Mutating a nanobody against a DUF1364 domain-containing protein

The starting design is a nanobody (VHH) of 125 residues directed at a DUF1364 domain-containing protein. All structures and binding changes described here are predictions from a computational model, and none is an experimental observation. Residues are numbered sequentially along each chain, not by an antibody scheme.

Target sequence: MKIVSKKLRDSARDQDCTLRLDGCRFSPEFTVLCHLPVGMKGVGLKSPDLFAVFGCDHCHAVIDGRAHGHYTEADLLRALAETQMIWVRMGLLKIQGVAA

Starting design: QVQLVESGGGSVQAGGSLRLSCAASGSVSSIEMVGWFRQAPGKEREGVAALDLDEGQPYYANSVKGRFTVSLDNAKNTVYLQMNSLKPEDTALYYCAARLRRKSPSELNRRYTYWGQGTQVTVSA

Predicted structure:
Amino acid sequence: MKIVSKKLRDSARDQDCTLRLDGCRFSPEFTVLCHLPVGMKGVGLKSPDLFAVFGCDHCHAVIDGRAHGHYTEADLLRALAETQMIWVRMGLLKIQGVAA
Amino acid sequence: QVQLVESGGGSVQAGGSLRLSCAASGSVSSIEMVGWFRQAPGKEREGVAALDLDEGQPYYANSVKGRFTVSLDNAKNTVYLQMNSLKPEDTALYYCAARLRRKSPSELNRRYTYWGQGTQVTVSA
């Protein structure tokens, strides 16, 4: 199943980077939706937009392997959890049976 | 409305210390986050440190971790940036900035909207 959402991709605009790796820009104006490097990837395939986080240009480059930097799976899980809670607040992620 | 006034800048030799202050006035109880930013001539403004005032969680740029500490004096409505082991690369105009808690669930933009005028830090070799 492929999850592609322009609303999810646009949701990162002007939001805090949730990765906050060493070298993070701290500036919301650089934030984009960053797909996590998880096992959904195949030849020519990207992770679903649901498995993504808000990342500044530096942090994005680090998790994509385009810049040098250290991160752990715990960093990625924390960032994903924070991003999903923001999506719930925005009304972009809804859990049936849960009051907002 | 929030007003921010930075102070504590100056000149120091490498290895020295300075403490910057960001005194806030106005609707200060509504502030969610205070950030410190800096801009050197010919460079883009970059984040240095930030403090989430609700959770007390500090954040630091990689280049300043272990040398700079951000803190709050709630009684004085003042956020401090303690800068130790200063390097010539830290030379810049330093700004504090604040953002308020969102007024409604529909407010999605989280940019910093209140900015001080800046305080100069100069570190000589």

The nanobody sits mainly against a stretch of target loop rich in charged residues. From CDR2, Ala50 and Tyr59 lie against the target's Phe26, with Tyr59 also meeting target Arg20. Framework Lys65 forms a salt bridge with target Asp22.

CDR3 supplies the rest. Its Arg99 pairs with target Asp16, while Asn109, Arg110 and Arg111 gather around target Asp14 through hydrogen bonds and, for Arg111, a salt bridge. Leu108 makes a backbone hydrogen bond to target Gln15 and touches target Met90. Tyr112 rests on target Pro28, and Arg102 lies against target Arg89, bringing like charges together.

Each mutant is built on, and compared with, the best design so far, called the working design. Mutations are always in the nanobody.

1. The CDR3 mutation p.Arg99Gln is predicted to impair binding. Arg99 forms a salt bridge with the target's Asp16, whereas the glutamine mutant cannot be placed on the target with confidence. Glutamine can donate hydrogen bonds but is shorter and uncharged, so giving up the bridge with no evident replacement may contribute. The starting design remains the working design.

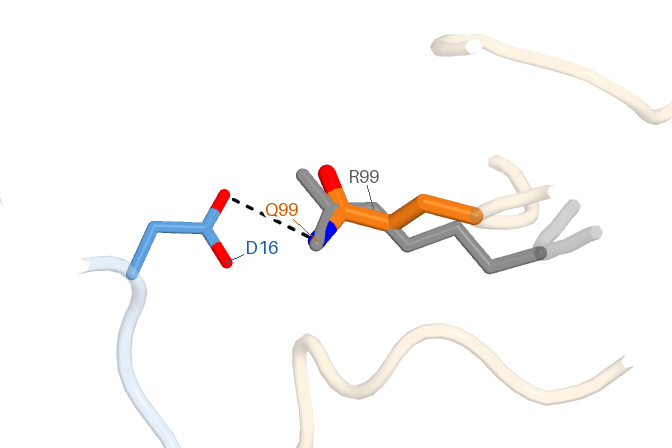
Close-up of p.Arg99Gln and target Asp16, with the old side chain in gray, the new one in orange and the target in blue. Here and below, any dashes link polar atoms that lie close in one sampled model; only those that persist from model to model count as bonds in the text.

2. With p.Arg111Lys, also in CDR3, predicted affinity increases greatly. Arg111 lies against target Asp14 and pairs with its charge. Lys111 does the same with target Glu29 instead, and the whole nanobody shifts. In the framework, Phe37 now meets target Phe26, and Glu46 lies against target Gly23 and hydrogen-bonds to its backbone. Arg102 escapes the like charge of target Arg89, while Tyr59 leaves target Phe26 and Leu108 loses its hydrogen bond to target Gln15. Since the mutation preserves charge, the gain probably reflects the new pose more than any special virtue of lysine. This mutant becomes the working design.

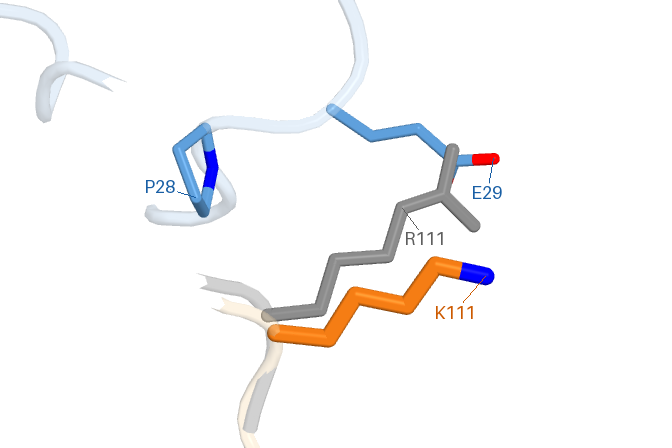
Close-up of p.Arg111Lys with target Pro28 and Glu29, the old binder laid onto the new pose.

3. The double mutant p.Tyr59His and p.Lys111His is predicted to bind far worse. In the working design, Tyr59 of CDR2 rests against target Arg20 and Lys111 pairs with target Glu29; the mutant has no reliable placement. Histidine offers a smaller ring than tyrosine, and it is shorter than lysine and mostly neutral. Either mutation could be responsible, and neither is kept.

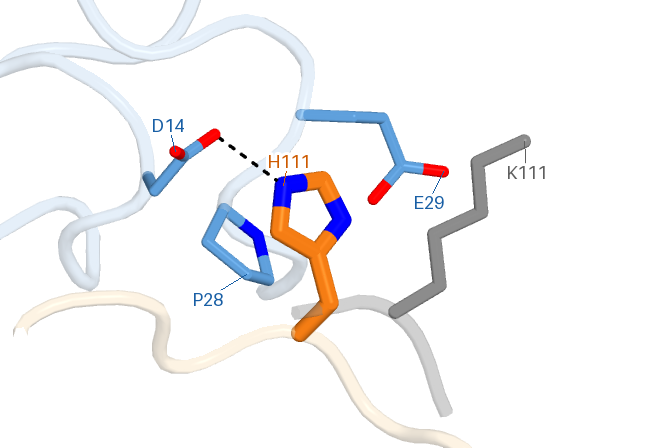
Close-up of p.Lys111His with target Asp14, Pro28 and Glu29.

4. Predicted affinity decreases with p.Ala50Arg in CDR2. The small alanine sits against target Phe26. Arginine keeps that contact and reaches target Asp16 to form a salt bridge, but it also brings its positive charge near target Arg20. In CDR3, Arg110 gains a backbone hydrogen bond with target Asp14 as Asn109 loses one, Leu108 leaves target Arg13, and Lys111 no longer lies snugly against target Glu29. The added bulk and the repulsion seem to outweigh the new salt bridge, and Ala50 stays.

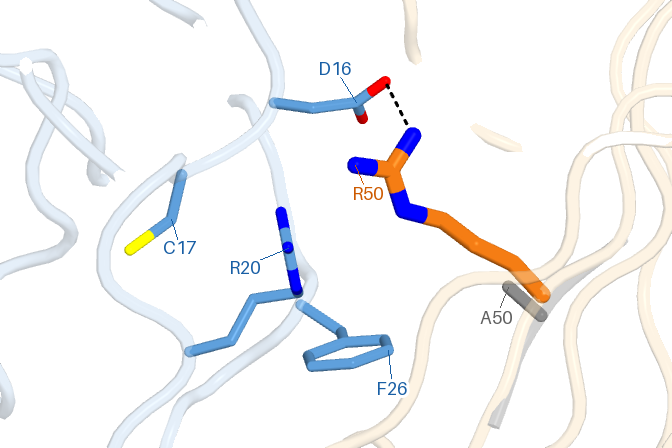
Close-up of p.Ala50Arg with target Asp16, Cys17, Arg20 and Phe26.

5. At the same position, p.Ala50Ile is predicted to impair binding severely. Alanine's contact with target Phe26 gives way to a complex that the model cannot settle. A larger hydrophobic group might seem a natural partner for an aromatic ring, but isoleucine branches right beside the backbone and needs room. Taken with the arginine result, this suggests a tight space beside the target's Phe26. The working design is unchanged.

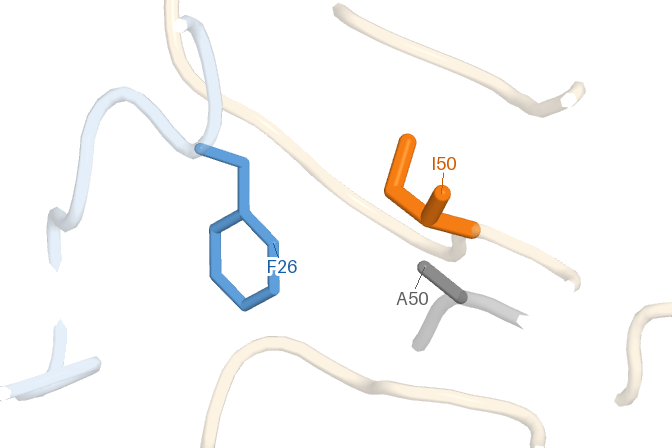
Close-up of p.Ala50Ile beside target Phe26.

6. The mutant p.Arg99Lys is predicted to bind much worse. Arg99 still pairs with target Asp16 in the working design, but with lysine no dependable pose emerges. Positive charge alone is apparently not enough here. Arginine reaches farther, and its flat guanidinium group can engage a carboxylate in ways that lysine's amine cannot, which may matter at this site. Arg99 is retained.

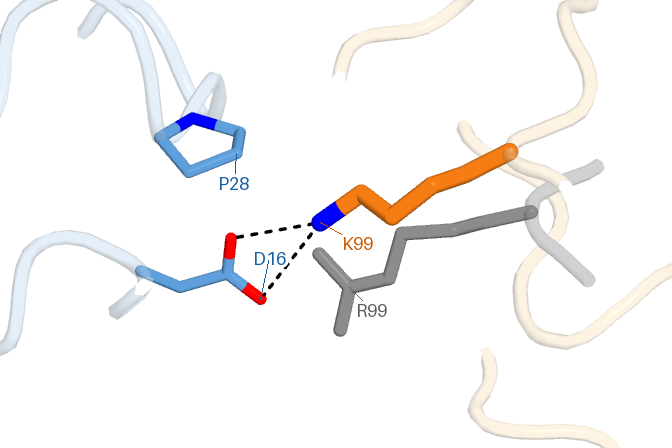
Close-up of p.Arg99Lys with target Asp16 and Pro28.

7. Together, p.Leu108Gly and p.Asn109Arg in CDR3 are predicted to improve binding. Leu108 lies against target Arg13, whereas Gly108 only grazes target Asp14. Asn109 makes a backbone hydrogen bond to target Asp14. Its replacement, Arg109, lies along target Arg13 and Asp14, forms a salt bridge with the aspartate and hydrogen-bonds to the backbone of target Glu29, at the price of a like charge near Arg13.

Next door, Arg110 trades its close fit against target Asp14 for a hydrogen bond to that residue's backbone and a salt bridge with target Asp16. Lys111 loses its salt bridge with target Glu29. Glycine may let the loop rearrange into this polar network, but the gain cannot be assigned to either mutation alone. Both enter the working design.

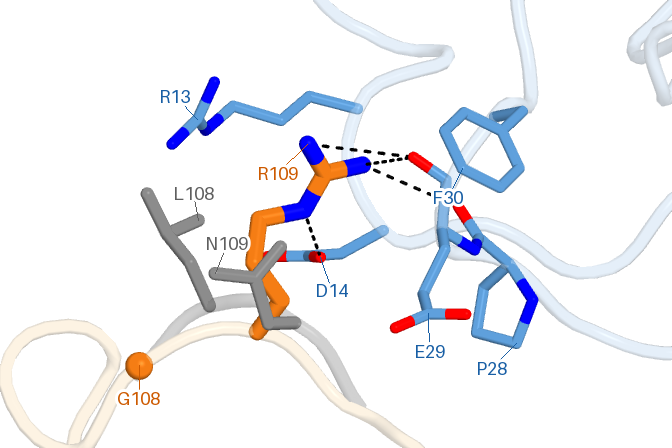
Close-up of p.Asn109Arg and p.Leu108Gly with target Arg13, Asp14, Pro28, Glu29 and Phe30.

8. In the new background, p.Arg99Lys again brings a large decrease in predicted affinity. This time the mutant can be placed, and Lys99 pairs with target Asp16 as arginine does. The differences lie elsewhere in CDR3: Arg102 and Arg109 both lose their salt bridges with target Asp14, although Arg109 also moves clear of target Arg13. Lysine may hold the loop differently, so that keeping one salt bridge does not preserve its neighbours. The mutation is dropped.

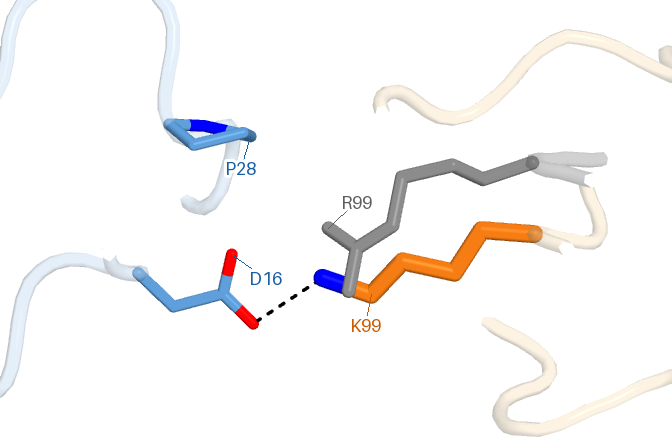
Close-up of p.Arg99Lys with target Asp16 and Pro28.

9. Combining p.Gly108Thr with p.Arg109Asn is predicted to impair binding. Thr108 skims target Asp14 much as glycine does. Asn109 is only in faint contact with that aspartate, giving up arginine's salt bridge and its hydrogen bond to target Glu29. Arg110 settles back against target Asp14, losing its hydrogen bond to that backbone and its bridge to target Asp16. Much of the network from mutant 7 is thus undone, whether through a less flexible position 108, the change at 109 or both. Neither mutation is carried forward.

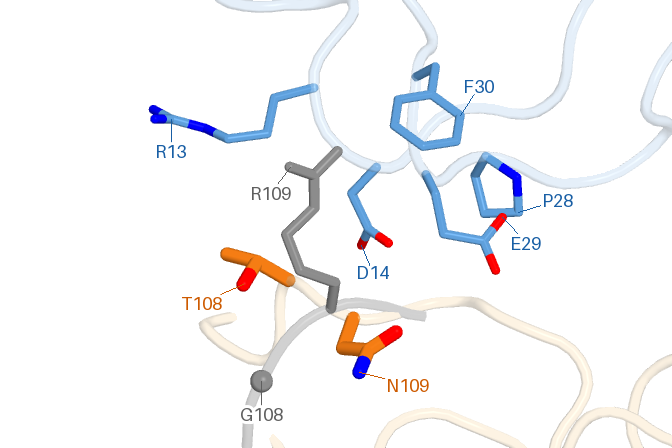
Close-up of p.Arg109Asn and p.Gly108Thr with target Arg13, Asp14, Pro28, Glu29 and Phe30.

10. Predicted affinity falls steeply with p.Tyr112Glu in CDR3. Tyr112 only brushes target Phe26, yet the glutamate mutant has no trustworthy pose. So light a contact does not explain the size of the effect. The aromatic ring may help support CDR3, or a negative charge may be unwelcome near this largely acidic patch of the target. Tyr112 stays.

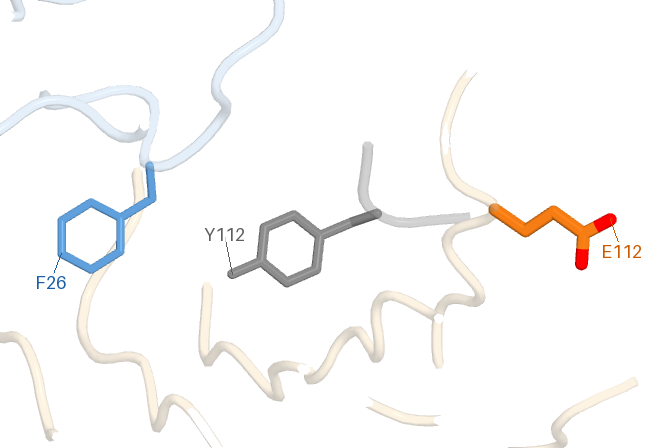
Close-up of p.Tyr112Glu with target Phe26, the mutant laid onto the earlier design's pose.

11. The pair p.Arg109Ser and p.Tyr112Gln is predicted to bind far worse. Arg109 spans target Arg13, Asp14 and Glu29, and Tyr112 lightly touches target Phe26; with both replaced, the placement becomes uncertain. Glutamine is neutral, so an added negative charge cannot be the cause this time. Loss of the tyrosine ring would fit both this mutant and the previous one, though the serine may contribute. The working design stands.

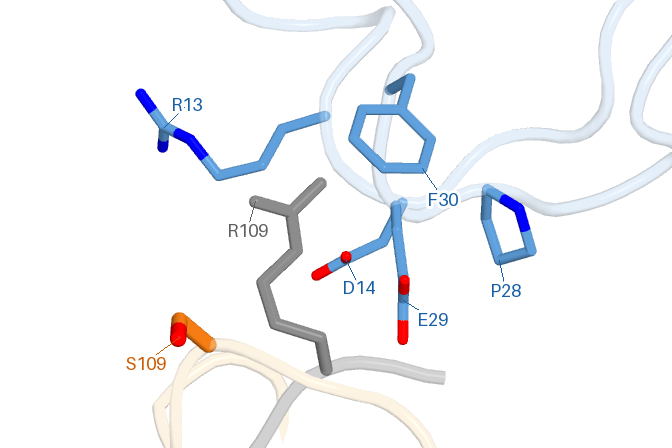
Close-up of p.Arg109Ser with target Arg13, Asp14, Pro28, Glu29 and Phe30.

12. With p.Arg99Met and p.Arg109Lys, predicted affinity is essentially unchanged. Met99 cannot form arginine's salt bridge with target Asp16 and rests against target Pro28 instead. Lys109 merely grazes target Asp14 and Glu29, while Arg110 gains close contact with target Asp14 and Pro28. Packing around the proline may compensate for the lost polar contacts. The bridge from position 99 is therefore dispensable in at least this combination, but the mutant offers no advantage and is not adopted.

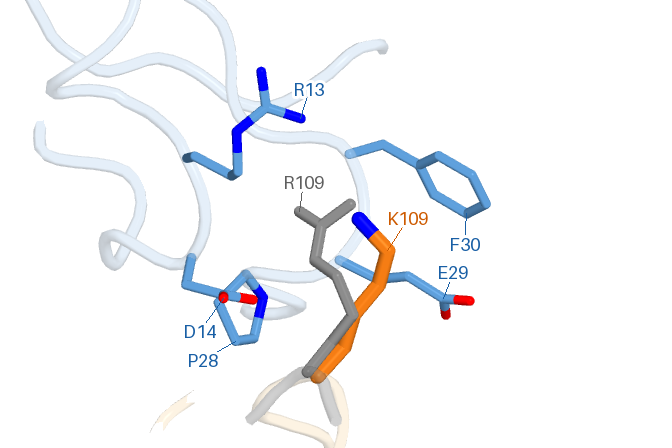
Close-up of p.Arg109Lys with target Arg13, Asp14, Pro28, Glu29 and Phe30.

13. On its own, p.Arg109Thr makes little difference to predicted binding. Threonine gives up arginine's contacts with target Arg13 and Asp14 and simply lies against target Glu29. Arg110 switches its salt bridge from target Asp16 to Asp14, and framework Asn62 comes up against target Leu21. The neighbouring arginine appears to cover for the missing one. Arg109 remains in the working design, although it is evidently replaceable.

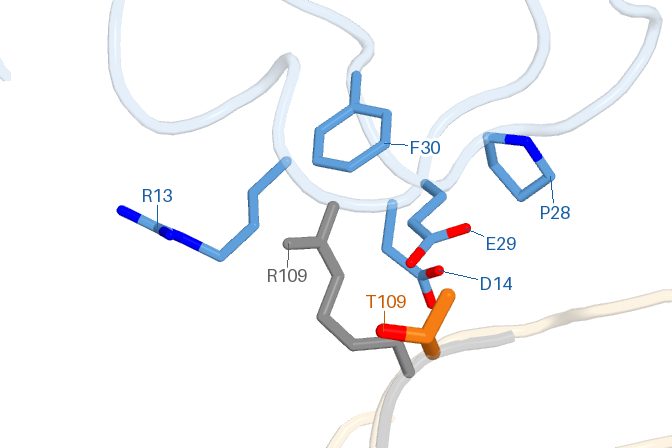
Close-up of p.Arg109Thr with target Arg13, Asp14, Pro28, Glu29 and Phe30.

14. The mutations p.Arg99His and p.Arg102Ser are together predicted to impair binding greatly. Arg99 pairs with target Asp16 and Arg102 with target Asp14, and without them the model finds no convincing arrangement. Both replacements are shorter, and neither is reliably charged. Withdrawing partners from both aspartates at once is a plausible cause, but the individual effects cannot be separated. Both arginines are kept.

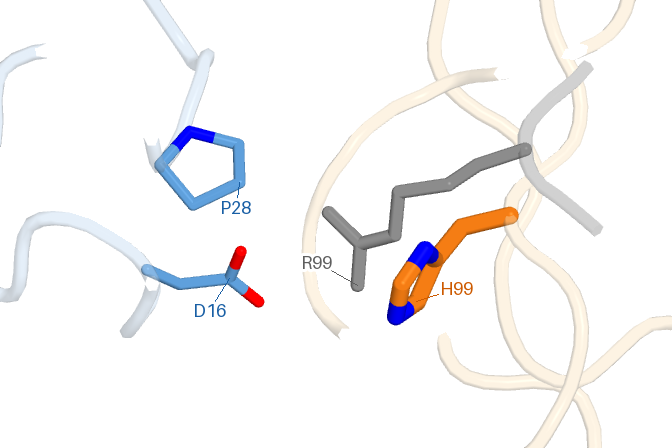
Close-up of p.Arg99His with target Asp16 and Pro28.

15. A mutant carrying p.Arg99Lys and p.Arg110Asn is predicted to bind worse. Lys99 keeps the salt bridge with target Asp16. Asn110 just brushes target Pro28, in place of arginine's bonds to target Asp14 and Asp16. Arg109 partly takes over, pairing with target Asp16 and making a backbone hydrogen bond with Asp14, although it no longer lies against Asp14 or near Arg13. Arg102 loses its bridge to target Asp14. Because p.Arg99Lys alone is unfavourable in this background, the decrease need not come from Asn110. Neither mutation is retained.

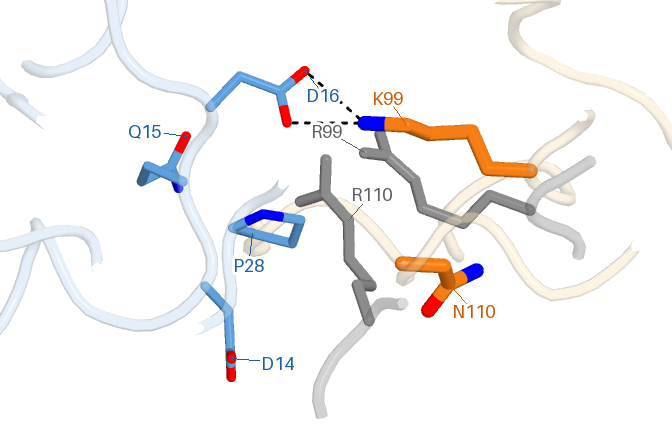
Close-up of p.Arg110Asn and p.Arg99Lys with target Asp14, Gln15, Asp16 and Pro28.

16. Predicted affinity increases with p.Ser104Asn in CDR3. Neither serine nor asparagine makes a lasting contact with the target here. Farther along the loop, Arg109 gains a backbone hydrogen bond with target Asp14 and settles against target Pro28, leaving its close fit with Asp14 and the like charge of target Arg13. Arg102 loses its salt bridge with target Asp14. The effect is presumably indirect, perhaps through the shape of the loop, and the contacts do not fully account for it. Asn104 joins the working design.

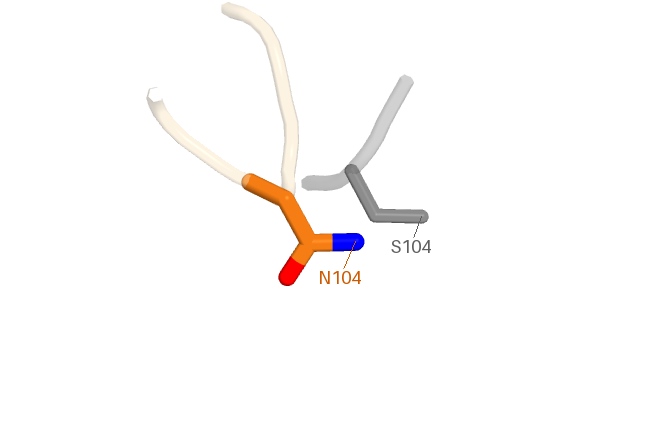
Close-up of p.Ser104Asn, the old binder laid onto the new pose, with no target residue near enough to be drawn.

17. The reversion p.Lys111Arg leaves predicted affinity about the same. Arginine lies against target Glu29 just as lysine does. Either long, positive side chain seems to suit this acidic neighbour now, which supports the idea that the gain in mutant 2 comes from repositioning the nanobody. Lys111 stays.

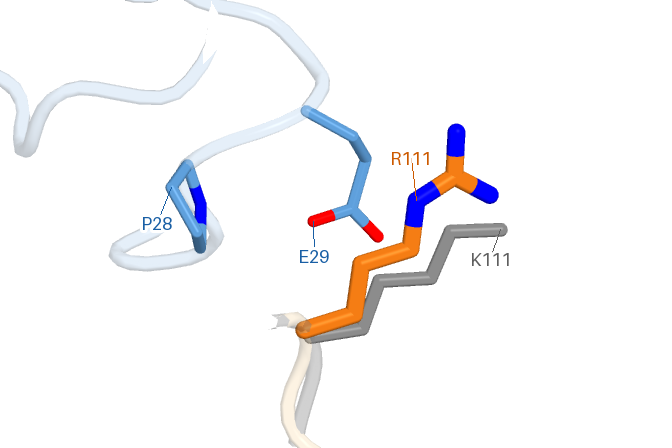
Close-up of p.Lys111Arg with target Pro28 and Glu29.

18. The mutant p.Arg110Ile is predicted to bind about as well as the working design. In this background Arg110 only skims target Pro28, and isoleucine does likewise. With the side chain no longer engaging the target's aspartates, exchanging a charge for a hydrophobic group seems to cost little. The mutation is not taken up.

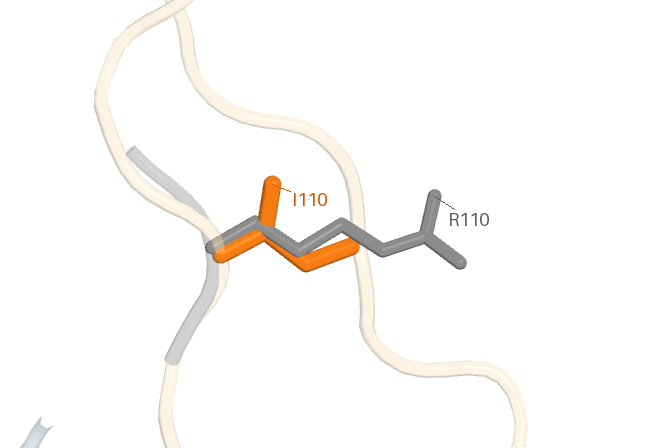
Close-up of p.Arg110Ile, with no target residue near enough to be drawn.

19. With p.Arg99Gly and p.Arg109Asp, predicted affinity decreases sharply. In the working design, Arg99 pairs with target Asp16, and Arg109 bonds to target Asp14 through the backbone while resting on target Pro28. The mutant cannot be positioned reliably. Glycine leaves no side chain to meet the target, and aspartate puts a negative charge near the target's Asp14, Asp16 and Glu29. Either could be damaging, and both are discarded.

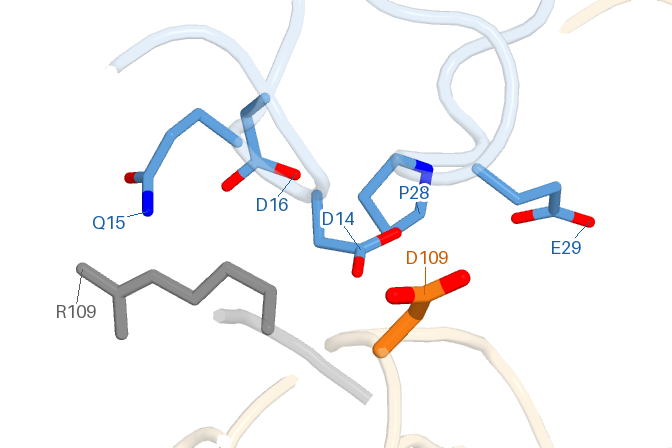
Close-up of p.Arg109Asp with target Asp14, Gln15, Asp16, Pro28 and Glu29, the mutant laid onto the earlier design's pose.

The best design overall is mutant 16, which carries p.Ser104Asn, p.Leu108Gly, p.Asn109Arg and p.Arg111Lys. It is predicted to bind far better than the starting design, and its interface is modelled with confidence.

Final design: QVQLVESGGGSVQAGGSLRLSCAASGSVSSIEMVGWFRQAPGKEREGVAALDLDEGQPYYANSVKGRFTVSLDNAKNTVYLQMNSLKPEDTALYYCAARLRRKNPSEGRRKYTYWGQGTQVTVSA

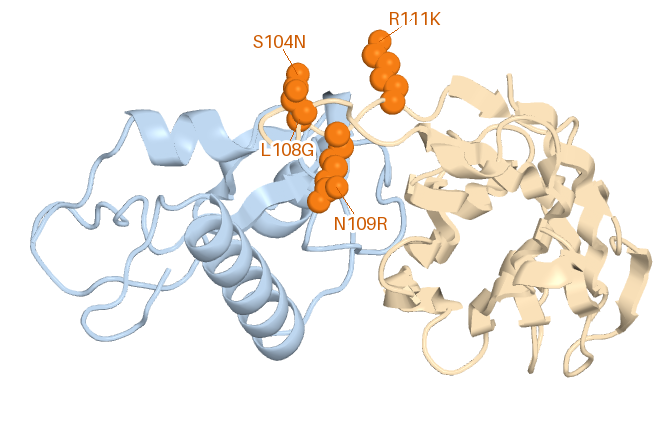
The whole final complex, with the target in pale blue, the binder in pale orange and the side chains that differ from the start as orange spheres.

Although every retained mutation lies in CDR3, the framework carries much of the final interface. The nanobody's Phe37, Ala50 and Ala61 surround target Phe26, and Tyr59 rests against target Arg20. Glu44 pairs with target Arg25, while Glu46 and Gly47 hydrogen-bond to the backbone of target Gly23 and Cys24, respectively. Asn62 engages target Arg20, Leu21 and Asp75, and Ser63 hydrogen-bonds to target Asp22. Lys65 sits near the like charge of target Arg78. Of these nanobody positions only 50 and 59 are mutated here, so the importance of the others is inferred from the structure.

Against this target, the predictions favor a binder that encloses Phe26, hydrogen-bonds along the loop before it, and presents a positively charged CDR3 to Asp14, Asp16 and Glu29. On the nanobody, they favor a small residue at 50 and arginine at 99 facing target Asp16, with methionine tolerated there in combination with Lys109. They also favor lysine or arginine at 111 beside target Glu29, and keeping tyrosine at 112. Asn104 and the Gly108–Arg109 pair are preferred, possibly for how they arrange the loop, although 109 accepts threonine and 110 accepts isoleucine in the backgrounds tried. The predictions argue against bulk at 50, against lysine or glutamine in place of Arg99, against replacing several CDR3 arginines with short side chains and, more tentatively, against acidic residues at 109 or 112.